Target, the bacterial chromosome partition protein Smc (possibly a single domain of it): MADTPALTERQQRAIAQAAATKNALLEAQQHLQHALGLPQTGREQRWADRVARELEAARKALDAHKMEVRGPGGLYEELRFDAPWLIPRVDQLVAQMDRVERELADLATEIRHVQDGDLRGLHHIRHDAERALAMLRDLLAREGDLVYERFNEPAALD

Starting binder, an 85-residue minibinder: SDLDELKAELAQAEAIADAADELLDFLDDLEEDVMKAKKKSDDDDASEILKIIEALQQIVHQIFLSANNSIREVKQKMLEKKEDD

This is the structural model for those sequences.
Amino acid sequence: MADTPALTERQQRAIAQAAATKNALLEAQQHLQHALGLPQTGREQRWADRVARELEAARKALDAHKMEVRGPGGLYEELRFDAPWLIPRVDQLVAQMDRVERELADLATEIRHVQDGDLRGLHHIRHDAERALAMLRDLLAREGDLVYERFNEPAALD
Amino acid sequence: SDLDELKAELAQAEAIADAADELLDFLDDLEEDVMKAKKKSDDDDASEILKIIEALQQIVHQIFLSANNSIREVKQKMLEKKEDD
């Protein structure tokens, strides 16, 4: 592997755009986490309405990050071109991102049942959401590690 | 009469539950507005306001639950009074 050269303008843009969509996604995740902790007893459908809104925002933010990093000129394209030895790790990020998308879609279905008055699945929602959010945080941490390792750019530490 | 006193108790508990429910809706809306304001600026005051709103949500929720428990108890007493007739 050659020395780590200065970033091109294209690489700088890909990293900056990925960071912007990542920050929006982290904010949406925090809002969803907060909504999940709101008081629920006696007001389950109102709780579910608020959680559904924050989940939709988080799903939109994840889709925006996906389209940014996987699309033309995006971070994952730049990593594959610039660092072919990292392709297996980029592929792992793609797979984990797809899994998180599916888990959030499943969660939306669970929440919709509560919105419709079916409380049978209510006790699973917080656990399922925490699992999905933990996977999301891990995905973003691993993505940041890849960017730092290859481009020596700061992750969400420091 | 005893039944009239129970009807007054029920009306009071229902008013408290309704007021608490409305206040919880208001606090939810206020929290959303404060979260939007925080998103537009990096404001430490917004974070402190959110902590206060969360504390109020917990307090008002407990009042809501207590009022609903009172409603249930008074309704049970009223049913028992009718059976004595």

The site on the target comprises two helical stretches and the loop between them. One stretch presents Glu27, His31 and His34, the loop carries Pro39, Thr41, Gly42 and Arg43, and the other stretch offers a positively charged row of Arg46, Arg50 and Arg53, followed by Glu54.

The binder's first helix meets the target's arginines with acidic side chains (Asp21, Asp25, Glu31 and Glu32) and its histidines with Met35. Its second helix rests on the target loop through His61, Phe64 and Leu65.

All structures here are computed, and every effect on binding is a prediction rather than a measurement. Each candidate carries one or more swaps in the binder and is compared with the incumbent, the best design up to that point.

## Candidate 1: positions 54 and 65

The pair p.Glu54Lys/p.Leu65Phe is predicted to diminish binding. In the incumbent, the binder's Glu54 lies against target His34, and its Leu65 against target Thr41. The candidate yields no reliable model of the complex, so its contacts are unknown. Either the charge reversal or the bulkier ring could be responsible, and neither swap is kept.

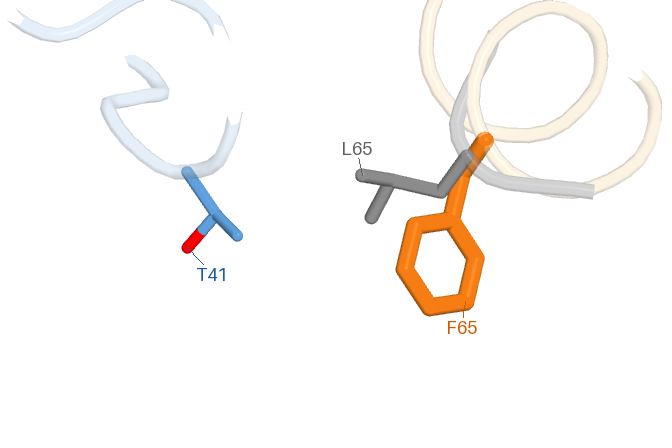
The p.Leu65Phe swap is laid onto the earlier design's pose near target Thr41, with the old side chain gray, the new one orange and target residues blue. Here and below, any dashes link polar atoms that lie close in one sampled model; the text follows the consensus of the predictions, so the two can differ.

## Candidate 2: position 24

With p.Leu24Trp, predicted binding diminishes. Leu24, on the binder's first helix, sits against target Arg43. Tryptophan can stack well on arginine, but this candidate cannot be placed on the target with confidence. Its large, rigid ring may not fit beside the loop, and leucine stays.

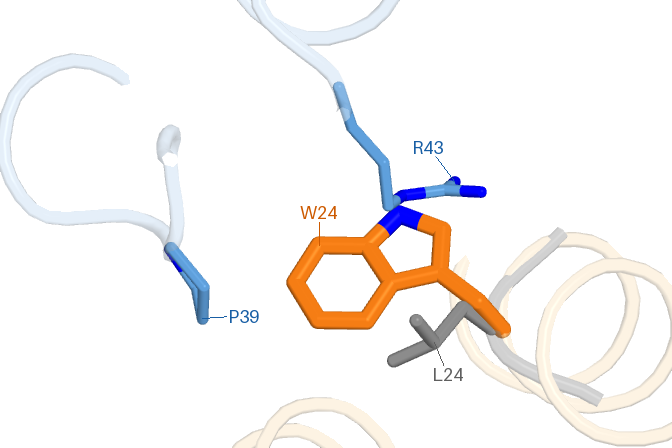
The p.Leu24Trp swap is overlaid on the earlier pose beside target Pro39 and Arg43.

## Candidate 3: positions 39 and 61

Together, p.Lys39Asn/p.His61Tyr are predicted to boost binding. The binder's Lys39 rests against target Glu27. Asn39 keeps that contact and adds hydrogen bonds to target Glu27 and His31, a job suited to its short amide. On the second helix, Tyr61 does what histidine did, covering target Pro39 and hydrogen-bonding to the backbone of target Thr41.

Elsewhere, the binder's Glu54 and Leu65 lose their packing against the target. The new hydrogen bonds may explain the gain, but so may the larger aromatic ring. Both swaps enter the new incumbent.

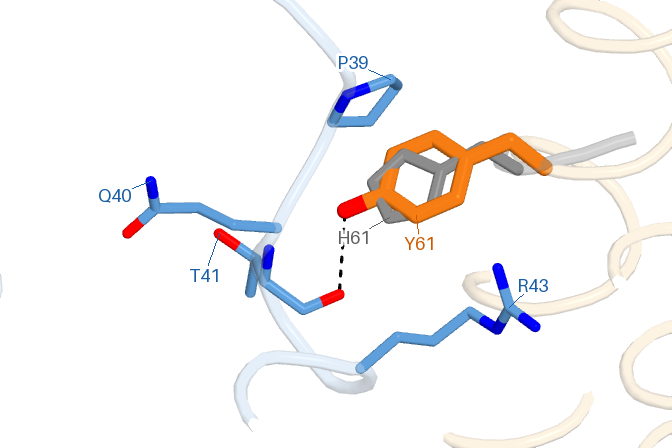
The p.His61Tyr swap is shown with target Pro39, Gln40, Thr41 and Arg43.

## Candidate 4: position 65

The swap p.Leu65Ala is predicted to diminish binding sharply. The binder's Leu65 now only grazes target Thr41, yet shortening it leaves no trustworthy pose. So faint a contact does not explain the loss. Leucine may support the binder's own helix packing, and it is retained.

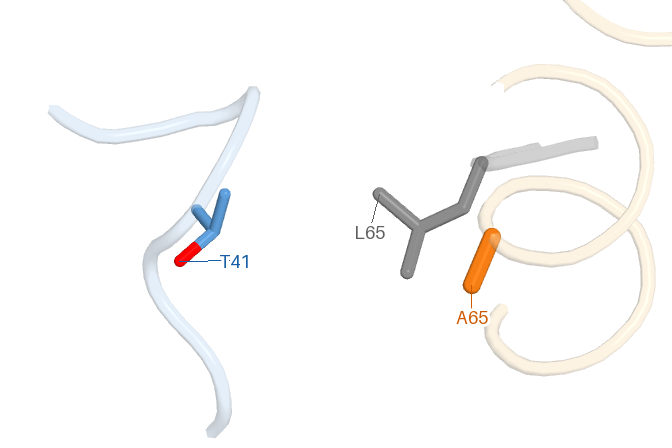
The p.Leu65Ala swap is shown near target Thr41.

## Candidate 5: position 32

For p.Glu32Phe, the prediction is a large boost in binding. Glu32, on the binder's first helix, forms salt bridges with target Arg50 and Arg53 but also sits near the like charge of target Glu54. Phe32 instead nestles among target His31, His34, Ala35, Arg50 and Glu54. The likely benefit is that a neutral ring fills the space between the target's helices while removing the repulsion.

The binder's Asp29 gains a salt bridge to target Arg50 as its Glu31 loses one. Its Asp21 now leans on target Arg46, and its Asn39 gives up the hydrogen bond to target Glu27. This candidate becomes the incumbent.

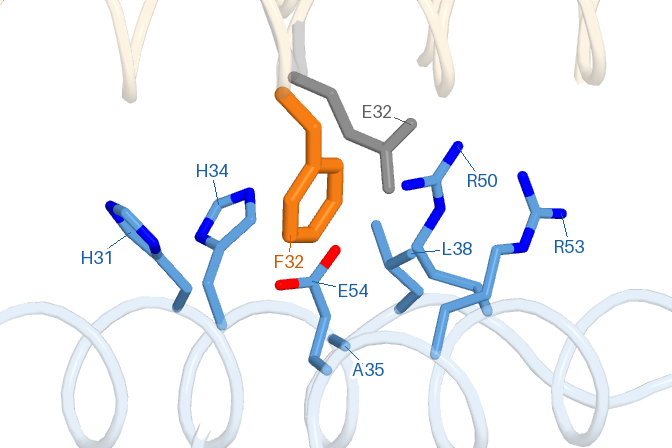
The p.Glu32Phe swap is shown among target His31, His34, Ala35, Leu38, Arg50, Arg53 and Glu54.

## Candidate 6: position 21

Binding is predicted to diminish with p.Asp21Glu. Both acids form salt bridges with target Arg43 and Arg46 and lie against the latter, but only aspartate shows a backbone hydrogen bond with Arg43. The extra methylene probably disturbs a close fit, so conserving charge appears insufficient here. The binder keeps Asp21.

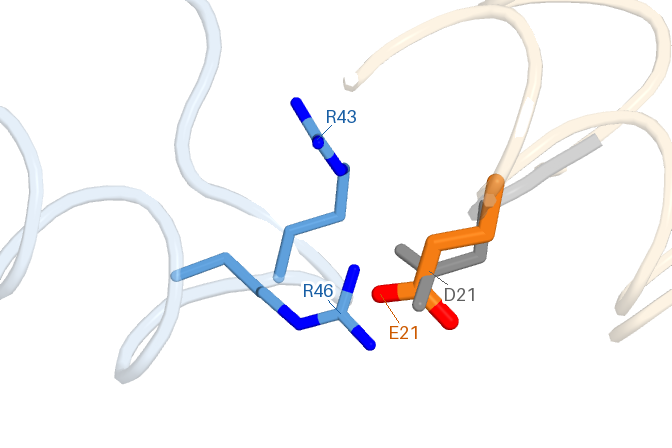
The p.Asp21Glu swap is shown with target Arg43 and Arg46.

## Candidate 7: position 18

The swap p.Asp18Asn leaves predicted binding essentially unchanged. Neither side chain at this position on the binder's first helix makes a lasting contact with the target, which may be why the lost charge matters little. The incumbent stands.

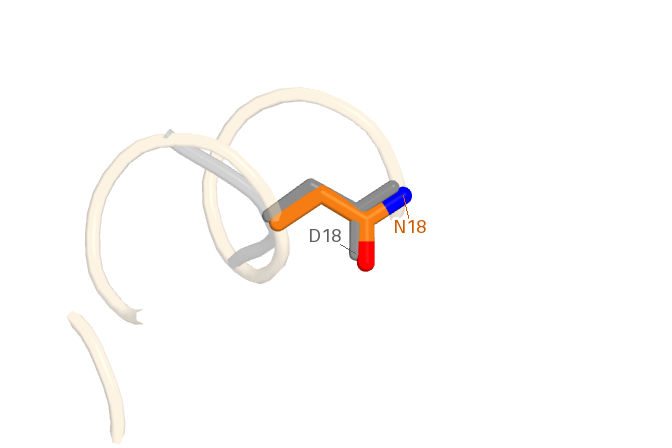
The p.Asp18Asn swap is shown with no target residue close enough to draw.

## Candidate 8: positions 32 and 36

Combining p.Phe32Glu/p.Lys36Arg is predicted to diminish binding. Glutamate at binder position 32 recovers a salt bridge to target Arg50, but it forfeits the ring's broad packing and again approaches target Glu54.

One turn along, the binder's Lys36 lies against target His31 and pairs with target Glu54, whereas Arg36 only brushes them. Both positions lose contacts, although candidate 5 makes the missing ring the stronger suspect. Neither swap is adopted.

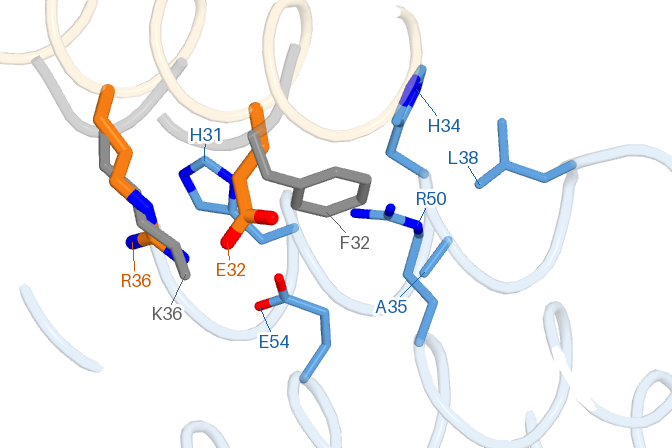
The p.Phe32Glu/p.Lys36Arg swaps are shown with target His31, His34, Ala35, Leu38, Arg50 and Glu54.

## Candidate 9: positions 32 and 36

Under p.Phe32Asn/p.Lys36Arg, binding is predicted to diminish steeply. The binder's Asn32 merely skims target His31, His34, Arg50 and Glu54. Its Arg36 rests on target His31 without lysine's salt bridge, while its Asp28 gains contact with target Arg50.

This candidate differs from the previous one only at position 32. Asparagine presumably fares worse because it supplies neither the ring's surface nor glutamate's salt bridge. Phe32 and Lys36 stay.

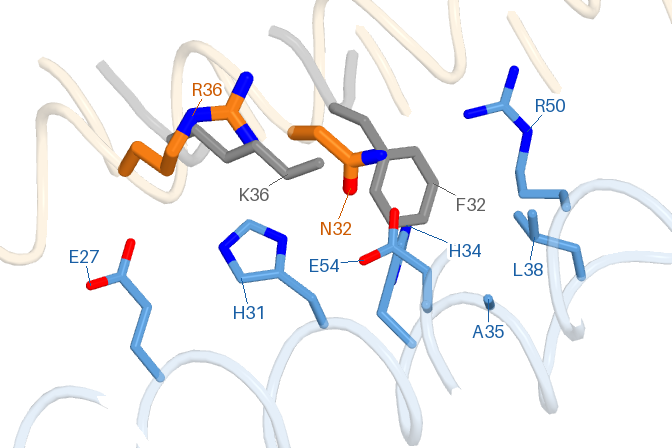
The p.Phe32Asn/p.Lys36Arg swaps are shown with target Glu27, His31, His34, Ala35, Leu38, Arg50 and Glu54.

## Candidate 10: position 22

No real change in binding is predicted for p.Glu22Asp. The binder's Glu22 has no persistent partner on the target, while Asp22 forms a salt bridge with target Arg46. That arginine already pairs with the binder's Asp21 and Asp25, so another acid may add little. The swap is not carried forward.

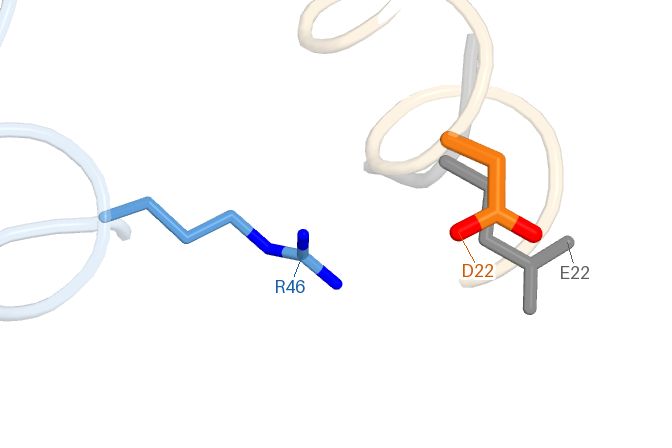
The p.Glu22Asp swap is shown beside target Arg46.

## Candidate 11: positions 32 and 64

A large drop in predicted binding follows p.Phe32Met/p.Phe64Gly. In the incumbent, the binder's Phe32 fills the space between the target's helices, and its Phe64 covers target Gly42 and Arg43. Without these rings, no dependable pose emerges.

Methionine is hydrophobic but lacks a flat face, while glycine removes the side chain altogether and tends to loosen a helix. Their effects cannot be separated here, and both phenylalanines remain.

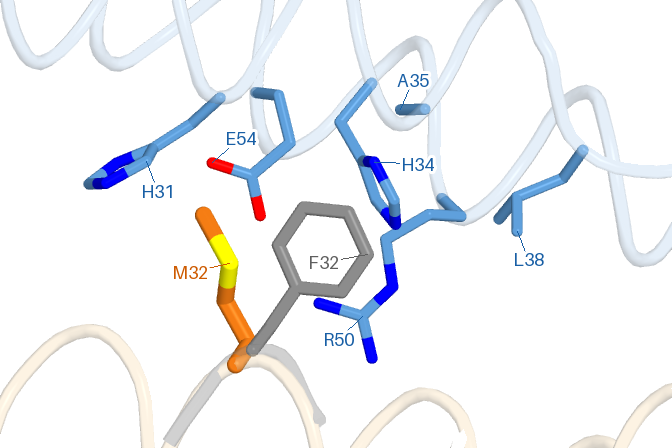
The p.Phe32Met swap is laid onto the earlier pose among target His31, His34, Ala35, Leu38, Arg50 and Glu54.

## Candidate 12: positions 24 and 28

The swaps p.Leu24Met/p.Asp28Ile are predicted to boost binding. At binder position 24, leucine's contact with target Arg43 gives way to methionine's with target Pro39. One turn along, Asp28 has a salt bridge to target Arg43, whereas Ile28 settles against target Leu38 and Arg50. The binder's Tyr61 also gains contact with target Arg43.

Nonpolar packing along the target loop seems to outweigh the lost charge pair, and flexible methionine may fit where tryptophan could not. Neither swap is tested alone, so they share the credit and both pass into the new incumbent.

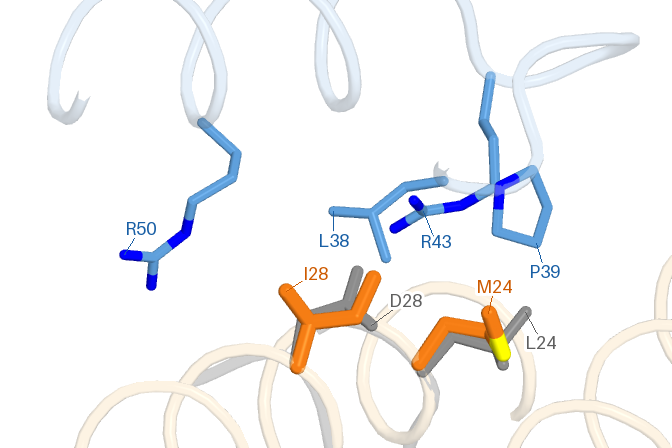
The p.Leu24Met/p.Asp28Ile swaps are shown with target Leu38, Pro39, Arg43 and Arg50.

## Candidate 13: position 56

Predicted binding holds level with p.Leu56Glu. The swap puts a charge in place of a hydrophobic group on the binder's second helix, but neither residue consistently reaches the target. The incumbent keeps leucine.

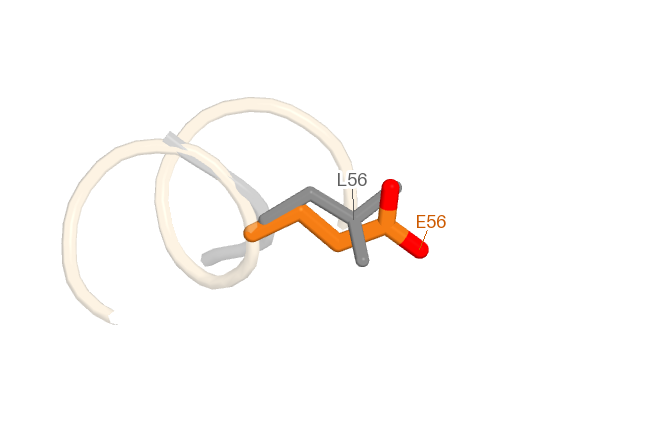
The p.Leu56Glu swap is shown with no target residue near enough to draw.

## Candidate 14: positions 57 and 83

The pair p.Gln57Met/p.Glu83Gly is predicted to leave binding much as it is. The binder's Gln57 has only a glancing contact with target Leu38, and methionine, though more hydrophobic, forms no stable one. Position 83, near the binder's C-terminus, does not engage the target with either residue. Both swaps are set aside.

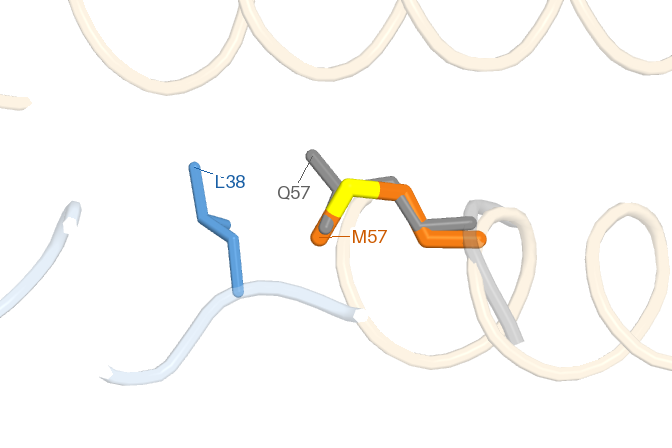
The p.Gln57Met swap is shown near target Leu38.

## Candidate 15: positions 31 and 61

With p.Glu31Ala/p.Tyr61Arg, binding is predicted to diminish greatly. In the incumbent, the binder's Glu31 lies against target His34 and hydrogen-bonds to it. Its Tyr61 covers target Pro39 and Arg43 and hydrogen-bonds to the backbone of target Thr41.

The candidate has no convincing pose. Alanine cannot make glutamate's hydrogen bond, and arginine would bring a positive charge close to target Arg43. Either could account for the loss, and neither is kept.

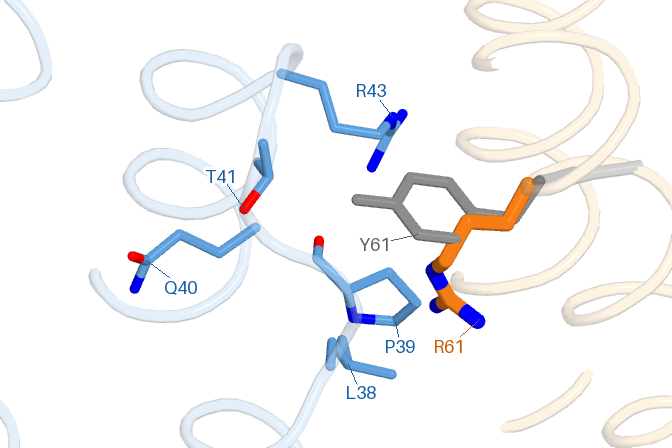
The p.Tyr61Arg swap is overlaid on the earlier pose beside target Leu38, Pro39, Gln40, Thr41 and Arg43.

## Candidate 16: position 36

On its own, p.Lys36Arg makes little difference to predicted binding. The binder's Lys36 rests on target His31, while Arg36 loses that contact and approaches the like charge of target Arg50, apparently at little cost. Although the incumbent has changed since candidates 8 and 9, this suggests that their losses come mainly from position 32. Lysine stays.

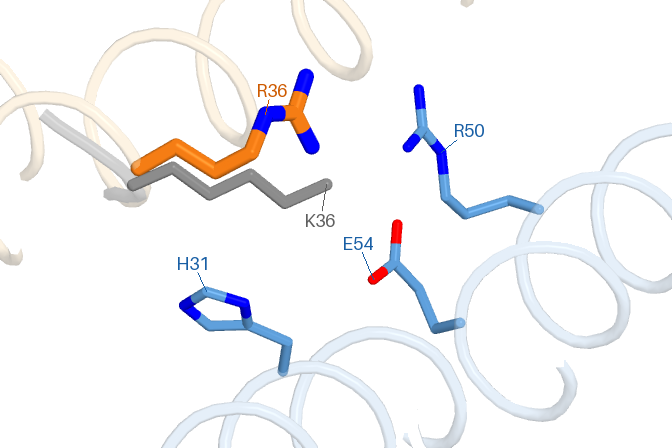
The p.Lys36Arg swap is shown with target His31, Arg50 and Glu54.

## The resulting design

The best design overall is candidate 12: SDLDELKAELAQAEAIADAADELMDFLIDLEFDVMKAKNKSDDDDASEILKIIEALQQIVYQIFLSANNSIREVKQKMLEKKEDD

It differs from the start by p.Leu24Met/p.Asp28Ile/p.Glu32Phe/p.Lys39Asn/p.His61Tyr. Its interface is modelled with confidence, and it is predicted to bind far better than the starting binder.

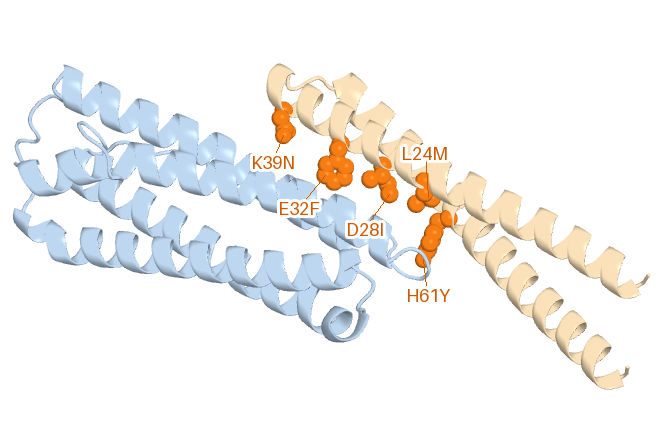
The whole final complex is shown with the target pale blue, the binder pale orange and the side chains that differ from the start as orange spheres.

## What this target wants

The predictions favor a hydrophobic center flanked by acids on the binder's first helix. The clearest preference is for phenylalanine at position 32, set among target His31, His34, Ala35, Leu38, Arg50 and Glu54. The binder's Met24 and Ile28, favored as a pair, extend the packing to target Pro39 and Leu38, while its Met35 covers the target's histidines.

Around this center, the binder's Asp21 and Asp25 pair with target Arg43 and Arg46, and its Asp29 with target Arg50 and Arg53. The polar binder residues Glu31 and Asn39 hydrogen-bond to target His34 and His31, respectively. On the second helix, the favored design lays the rings of Tyr61 and Phe64 on the target loop, although these last four residues are only ever changed alongside others.

In the binder, the predictions argue against glutamate or asparagine at 32, tryptophan at 24, a longer acid at 21 and alanine at 65. They also disfavor, as pairs, Lys54 with Phe65, Met32 with Gly64, and Ala31 with Arg61. The swaps tried at 18, 22, 36, 56, 57 and 83 offer no predicted gain. Despite the target's many arginines, the models favor filling the space between its helices over making every possible salt bridge.